Redesigning a minibinder against a bacterial peptidase

The target was a peptidase from an Alphaproteobacteria bacterium.

Target sequence: MTAGRALRIASHHLARIGEEARIALPRECCGLLLGRETIDGWQVTELVTSPNVAPADRHDRFEIDPQILIAVQKRLRREGGAMIGIYHSHPNGRATPSDTDLAQAWQIGKIWVIAALSADAPLSLGAFLRTDTAFAPVPVIAEGTG

Starting binder: SEERRRILVRLFKQFDAALSSDNPLEEARAIADEIESRGALSWSEQFRALYRTVKAHIKVFERLEAQQ

A model of the two together, with the target as the first chain:
């Protein structure tokens, strides 16, 4: 089998990301993906919403609140588990990383989920692994819808 | 350049490690200082973005230490 690893995420978590993305308009929403790395890829087990602390008038970027990230890492050290990635939304409808996303993506080895809003279509979603040099596409498997 | 890319990747990894270390404030400050001392802010948007992120985390760490 040549299929790569995939991101597994429950349908209710995808629905939550979509809801957060809509509420945040015209700004981006963002948050953390907690879960585990498995033989078959990554499994999301929890979302942690972050306020977007980028300047309020910027609709083309997000910034995870450092206080949220620091608190989550402290919790994980105490309780176990892992932060496997982040999510954010693109009000422009593109489910692929921007140049701004690549420039700020300092956590190598983490998954980025991008939720793209479109007025005329359902929420579309992209997932990407942050390698040393780029974002590599990762298939998304929605669980619990089928 | 290849050298600058290697420096950037190393600093990314150092910052990620600093966040889970025993002394994250001191380690984050060292990263910011290296970016400044190399003049790396002029090299690329990636270095500028890293610097801003590191400084934002430093401010939170300083606030948390002041509350203790």
């Amino acid at each position: 089998m040549t299929a790569g690893r995939a991101l597994r995420i429950a349908s209710h978590h995808l629905a939550r990301i979509g809801e957060e993305a809509r509420i945040a308009l015209p700004r981006e929403c963002c948050g953390l993906l907690l879960g585990r790395e498995t033989i078959d890829g990554w499994q999301v087990t929890e979302l942690v919403t972050s306020p977007n602390v980028a300047p309020a008038d910027r609709h083309d970027r997000f910034e995870i609140d450092p206080q949220i990230l620091i608190a989550v890492q402290k919790r994980l050290r105490r309780e176990g588990g892992a932060m496997i990635g982040i999510y954010h939304s693109h009000p422009n409808g593109r489910a692929t990383p921007s140049d701004t996303d690549l420039a700020q993506a300092w956590q190598i080895g983490k998954i980025w989920v991008i939720a793209a809003l479109s007025a005329d279509a359902p929420l579309s979603l992209g997932a990407f692994l942050r390698t040393d040099t780029a974002f590599a596409p990762v298939p998304v498997i929605a669980e619990g819808t089928g | 350049s290849e050298e600058r890319r290697r420096i950037l990747v190393r600093l990314f990894k150092q910052f990620d490690a600093a966040l889970s270390s025993d002394n994250p404030l001191e380690e984050a400050r060292a990263i910011a200082d290296e970016i400044e001392s190399r003049g790396a802010l002029s090299w690329s948007e990636q270095f500028r973005a890293l610097y801003r992120t590191v400084k934002a985390h430093i401010k939170v760490f300083e606030r948390l230490e002041a509350q203790q």

All structures and binding outcomes here were computed, and none was measured in an assay.

1. The first variant combined Lys13→Asn, Phe15→Ile and Leu50→Arg. Binder Lys13 had lain against target Ile108 and formed a salt bridge with Asp132, while Phe15 rested on target Trp106 and Leu50 grazed it. Carrying these edits, the binder was predicted to attach far less firmly. No reliable pose emerged, so any blame on the missing salt bridge or a charge beside the tryptophan was conjecture.

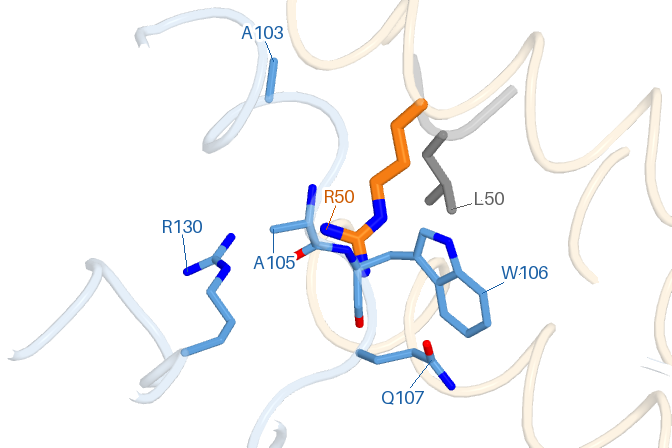
Leu50→Arg near target Trp106, Gln107 and Arg130, with the old side chain gray, the new one orange and target residues blue. Here and below, any dashes link polar atoms that lie close in one sampled model; the text goes by what most predictions agree on, which may be fewer bonds.

2. Next came Lys13→Pro, Glu45→Gln and Leu50→Asp. Besides the Lys13 and Leu50 contacts, these involved Glu45, which brushed target Ala103. Predicted binding after the edits was much weaker, again without a dependable pose. Proline may have disrupted the first helix, and aspartate may have been costly to bury.

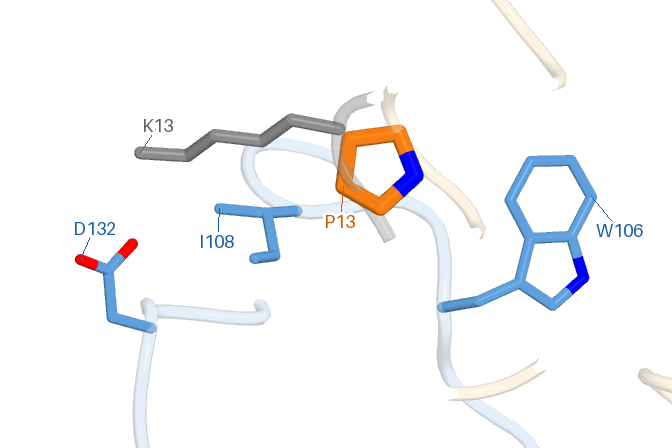
Lys13→Pro with target Trp106, Ile108 and Asp132.

3. Phe12→Ile and Phe61→Val replaced rings that had leaned on target Trp106 and Ile108, and on Ile70, respectively. Introduced into the starting design, still the incumbent, they produced a large predicted loss in binding. Both new residues kept those partners, and Ile12 added target Ala105, but binder Lys13, Asp16 and His57 each lost a contact. The smaller, branched side chains perhaps seated the helices less well.

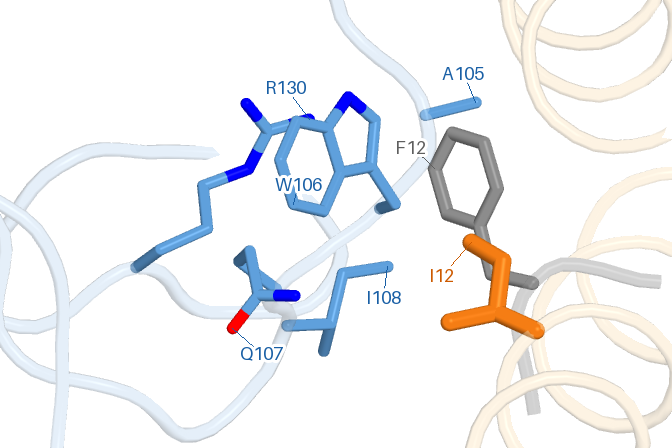
Phe12→Ile with target Ala105, Trp106 and Ile108.

4. Glu45→Ile, Gln46→Leu and His57→Phe made the third helix more hydrophobic. The first two positions had touched target Ala103, Glu45 only lightly, and His57 had sat on target Pro66 and Ile70. Modelled binding worsened sharply. With no trustworthy pose, there were no contacts to show which edit was responsible.

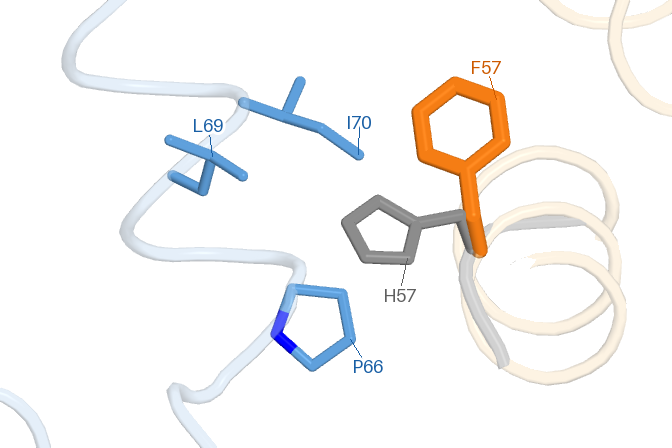
His57→Phe with target Pro66, Leu69 and Ile70.

5. Phe12→Gln and Leu50→Ala altered two neighbors of target Trp106, with Phe12 also touching Ile108. The computed binding call was a gain, and this variant became the incumbent. In a shifted pose, Gln12 lay along target Trp106 and Gln107 and hydrogen-bonded to the Ile108 backbone, while Ala50 closed on Trp106. Binder Leu8 also reached that ring, although Lys13 lost its salt bridge. A backbone anchor and more room for the tryptophan plausibly worked together.

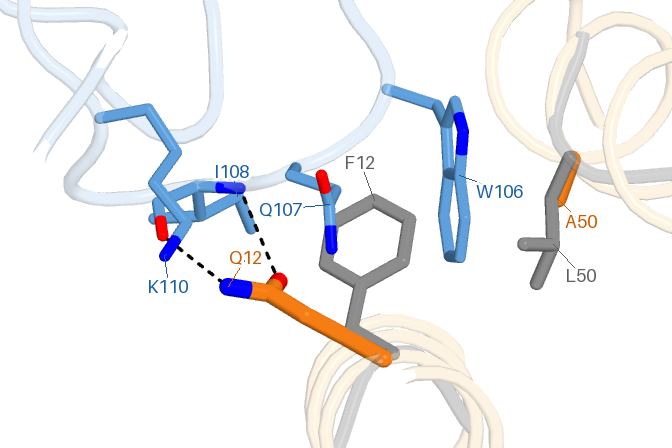
Phe12→Gln and Leu50→Ala with target Trp106, Gln107 and Ile108.

6. This variant carried Asp16→Glu, Leu41→Gly and Gln46→Ala. Asp16 had hydrogen-bonded to target Gln107, loop residue Leu41 had no lasting partner, and Gln46 had rested on target Trp106 and Arg130. The binder was expected to attach about as firmly as before, so the incumbent stayed. Glu16 kept the hydrogen bond and added a salt bridge to target Lys110, while Ala46 held only Trp106. Gains and losses may have cancelled.

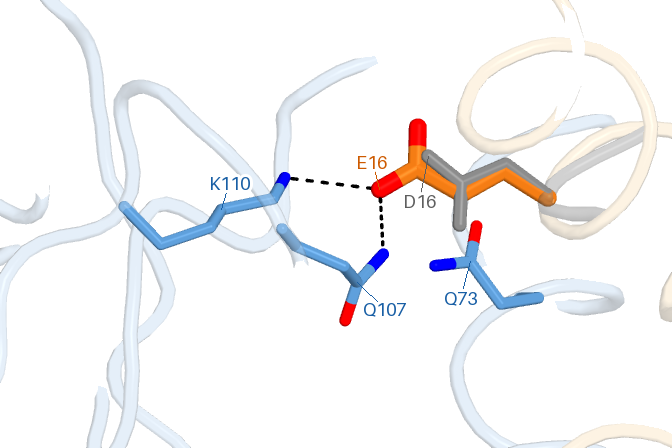
Asp16→Glu with target Gln73, Gln107 and Lys110.

7. Val9→Leu, Asp16→Glu and Ala56→Lys lengthened three side chains. Val9 had just reached target Ile108, Asp16 had bonded to Gln107, and Ala56 had made no consistent contact. Predicted binding was stronger, and all three edits were carried forward. Leu9 settled against target Ile108, Glu16 traded its hydrogen bond for a salt bridge with Lys110, and Lys56 paired with Glu63. Since Glu16 had already appeared without a net gain, the other two edits probably contributed.

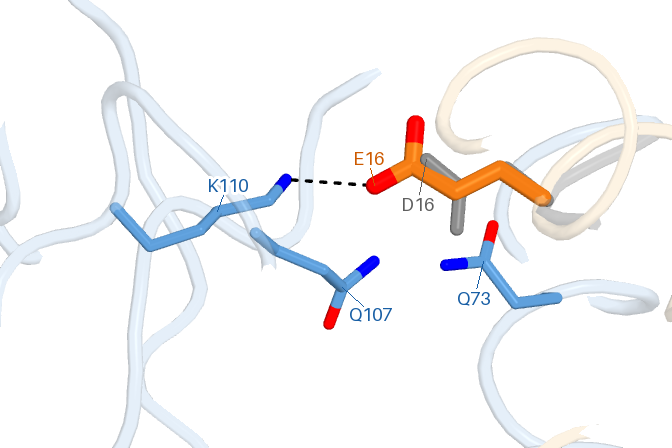
Asp16→Glu with target Gln73, Gln107 and Lys110.

8. Gln12→Ile and Leu19→Phe replaced the hydrogen-bond partner of the target's Ile108 backbone and a leucine lying on target Leu69 and Gln73. In the incumbent, they produced a large computed loss in binding. Ile12 touched target Ala105 and Trp106, and Phe19 added Ile70, but the pose moved and binder Glu16 lost its salt bridge. Isoleucine's side chain cannot hydrogen-bond, a likely cost, though the bulkier Phe19 could also have displaced the helix.

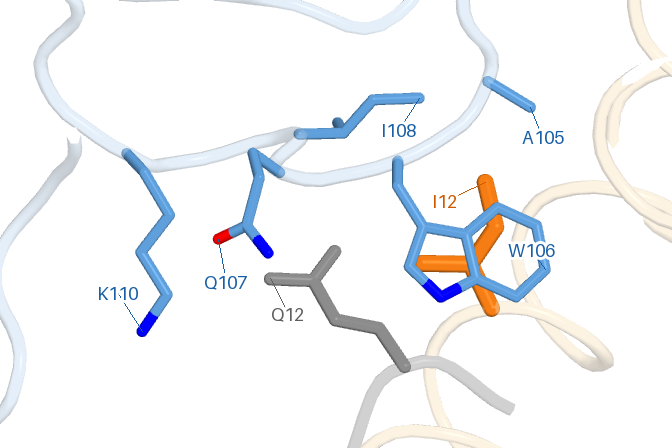
Gln12→Ile with target Ala105, Trp106 and Ile108.

9. Arg5→Lys, Leu8→Ser and Gln46→Trp followed. Arg5 had formed a salt bridge with target Asp132, Leu8 had covered Trp106, and Gln46 had touched Trp106 and Arg130. Predicted binding worsened greatly. Lys5 preserved the bridge, but Ser8 only skimmed target Ile108. Trp46 met target Trp106 and Ile108 and bonded to the Trp106 backbone, but left Arg130. Losing the leucine's cover or crowding position 46 seemed the likeliest causes.

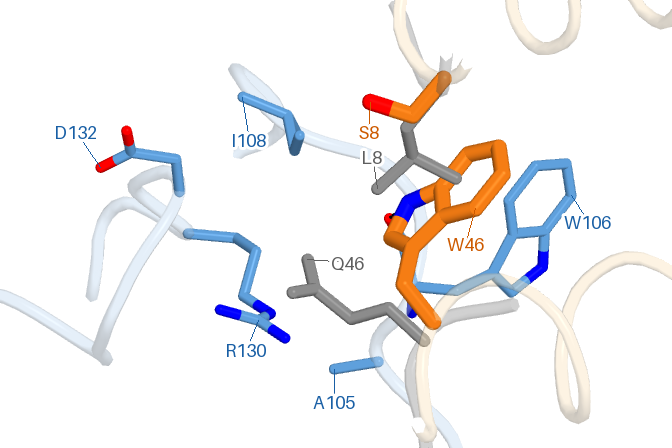
Gln46→Trp and Leu8→Ser with target Trp106, Ile108 and Arg130.

10. In Phe15→Met, Asp22→Ser and Lys56→Gly, the outgoing phenylalanine had bridged target Leu69 and Trp106, the aspartate had grazed Arg77, and the lysine had paired with Glu63. The computed call was a heavy loss of binding. Met15 scarcely reached target Trp106, the other two had no stable partners, and binder Leu19 left target Leu69. Poorer packing, a missing salt bridge and a helix-weakening glycine could each have contributed.

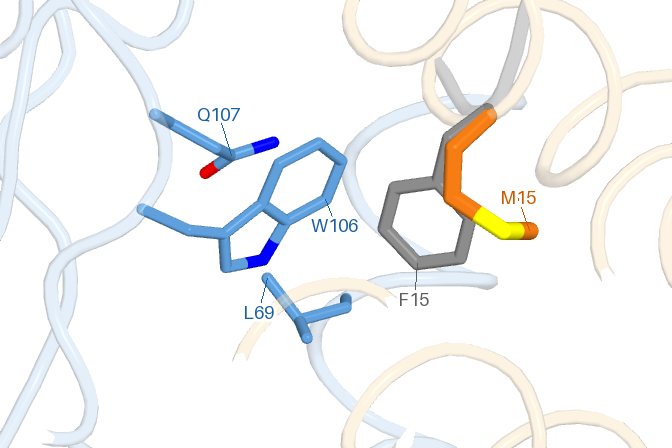
Phe15→Met with target Leu69, Trp106 and Gln107.

11. Phe15→Gln, Glu16→Asp and Gln46→Thr changed the ring on target Leu69 and Trp106, the partner of Lys110, and the glutamine on Trp106 and Arg130. Carrying them, the binder was predicted to attach less firmly. Gln15 and Asp16 both hydrogen-bonded to target Gln107, and Thr46 to Arg130. These bonds apparently did not make up for the lost aromatic packing and the Lys110 salt bridge.

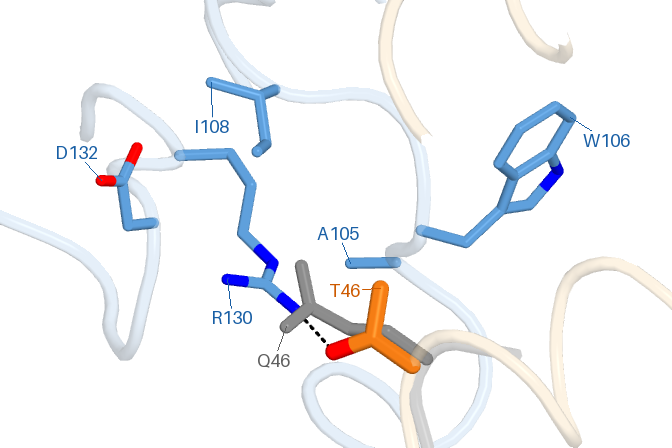
Gln46→Thr with target Trp106, Ile108 and Arg130.

12. Arg5→Lys, Asp22→Asn and Val60→Ile were conservative edits to residues that had met target Asp132, Arg77 (barely) and Pro66, respectively. Predicted binding was about the same, and the incumbent stood. Lys5 retained the salt bridge and Ile60 the packing, while Asn22 had no steady partner. This suggested that Lys5 had not driven the loss in variant 9.

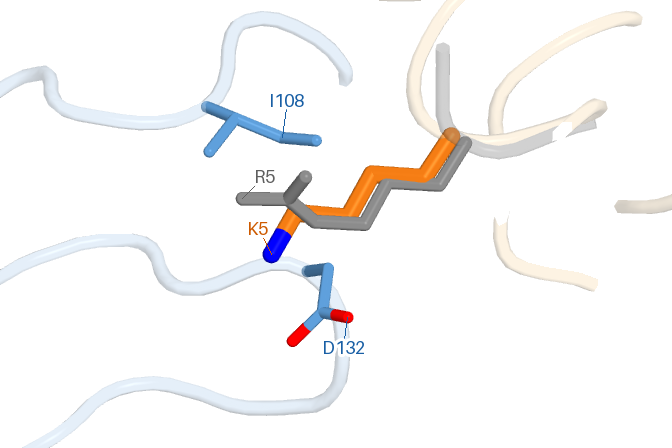
Arg5→Lys with target Ile108 and Asp132.

13. The next edits were Arg5→Asn, Ser20→Ala and His57→Phe. Arg5 had paired with target Asp132, Ser20 had lain against Gln73, Lys74 and Arg77 with a backbone hydrogen bond to the last, and His57 had touched Pro66 and Ile70. Introduced into the incumbent, they produced a predicted gain in binding and were kept. Asn5 hydrogen-bonded to target Asp132, helix-favoring Ala20 kept the serine's packing, and Phe57 spread across Pro66, Leu69 and Ile70. That nonpolar patch plausibly suited phenylalanine, although no edit was isolated. Phe57 had also been in variant 4, so its companions or the earlier background presumably mattered there.

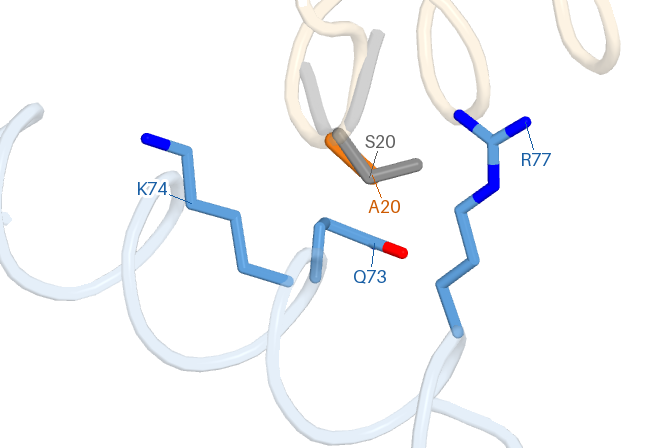
Ser20→Ala with target Gln73, Lys74 and Arg77.

14. Glu16→Gln was paired with Val60→Ile. Glu16 had engaged target Gln73, Gln107 and Lys110, and Val60 had touched Pro66. Modelled binding worsened steeply. The pose shifted, with Gln16 bonding to the backbone of target Gln107 and Ile108 and binder Leu8 losing both Trp106 and Ile108. Ile60, which added target Ile70, had been tolerated in variant 12, so the missing charge opposite Lys110 was the better suspect.

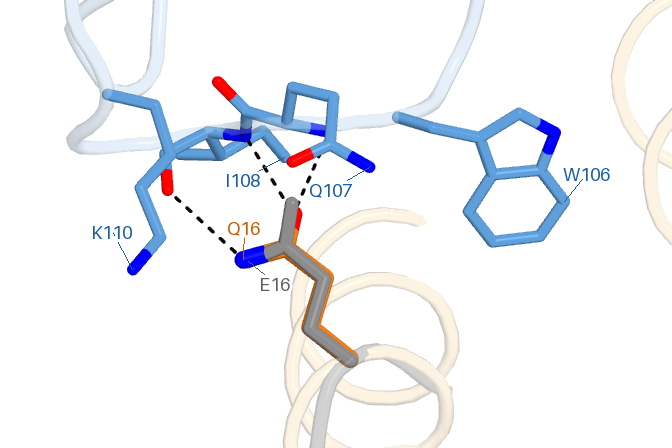
Glu16→Gln with target Gln107, Ile108 and Lys110.

15. Leu8→Trp, Phe15→Leu and Lys56→Gln altered two residues on target Trp106, with Leu8 also on Ile108, and the partner of Glu63. The predicted binding call was a large loss. Trp8 added target Ala105 and Leu15 stayed on Trp106, but Gln56 offered Glu63 only a hydrogen bond. Binder Glu16 and Leu19 also lost contacts, suggesting that the redistributed bulk had unsettled the first helix.

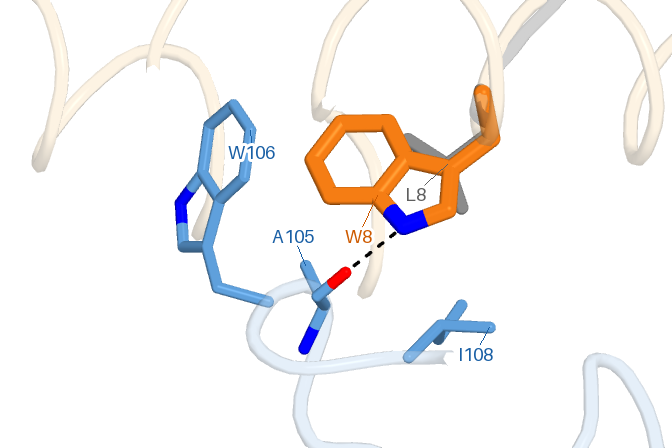
Leu8→Trp with target Ala105, Trp106 and Ile108.

16. Gln12→Gly, Gln46→Asp and Ala50→Tyr changed three residues around target Trp106, including those that had reached the Ile108 backbone and Arg130. With them, the binder was expected to attach much less firmly. Gly12 lost the backbone bond, and Asp46 left target Trp106 for a salt bridge with Arg130. Tyr50 touched the tryptophan but binder Leu8 no longer did, so crowding may have compounded the missing anchor.

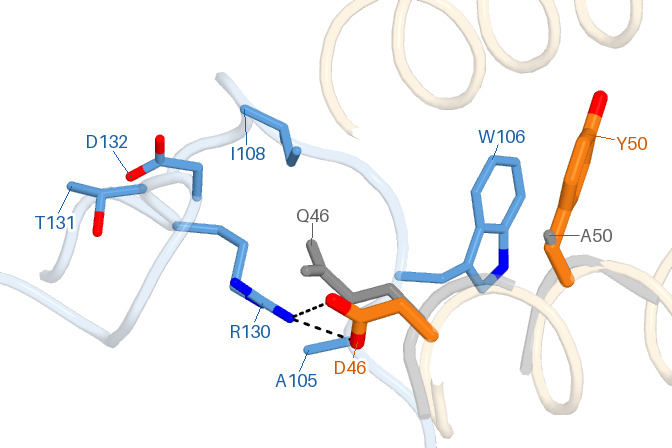
Gln46→Asp and Ala50→Tyr with target Trp106, Ile108 and Arg130.

The best design was variant 13, predicted to bind far better than the start, with a confidently modelled interface. It carried Arg5→Asn, Val9→Leu, Phe12→Gln, Asp16→Glu, Ser20→Ala, Leu50→Ala, Ala56→Lys and His57→Phe.

Final binder: SEERNRILLRLQKQFEAALASDNPLEEARAIADEIESRGALSWSEQFRAAYRTVKKFIKVFERLEAQQ

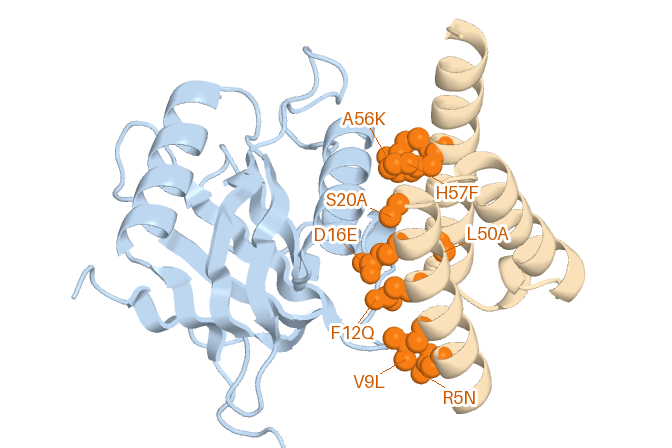
The final complex, with the target pale blue, the binder pale orange and side chains that differ from the start as orange spheres.

Because the edits came in groups, these preferences remained inferences. The predictions favored enclosing target Trp106 with binder Leu8, Phe15, Gln46, Thr53 and small alanines at 49 and 50. Alongside, they favored Gln12 bonding to the target's Ile108 backbone and Leu9 against that side chain. The target's Pro66, Leu69 and Ile70 patch suited the nonpolar binder residues Leu19, Phe57, Val60 and Phe61. At the edges, the predictions favored binder Glu16 opposite target Lys110, Lys56 opposite Glu63, and a hydrogen-bond donor at 5 for Asp132. They argued against replacing Leu8, Gln12 or Phe15, putting bulk or charge at 50, or neutralizing 16 or 56.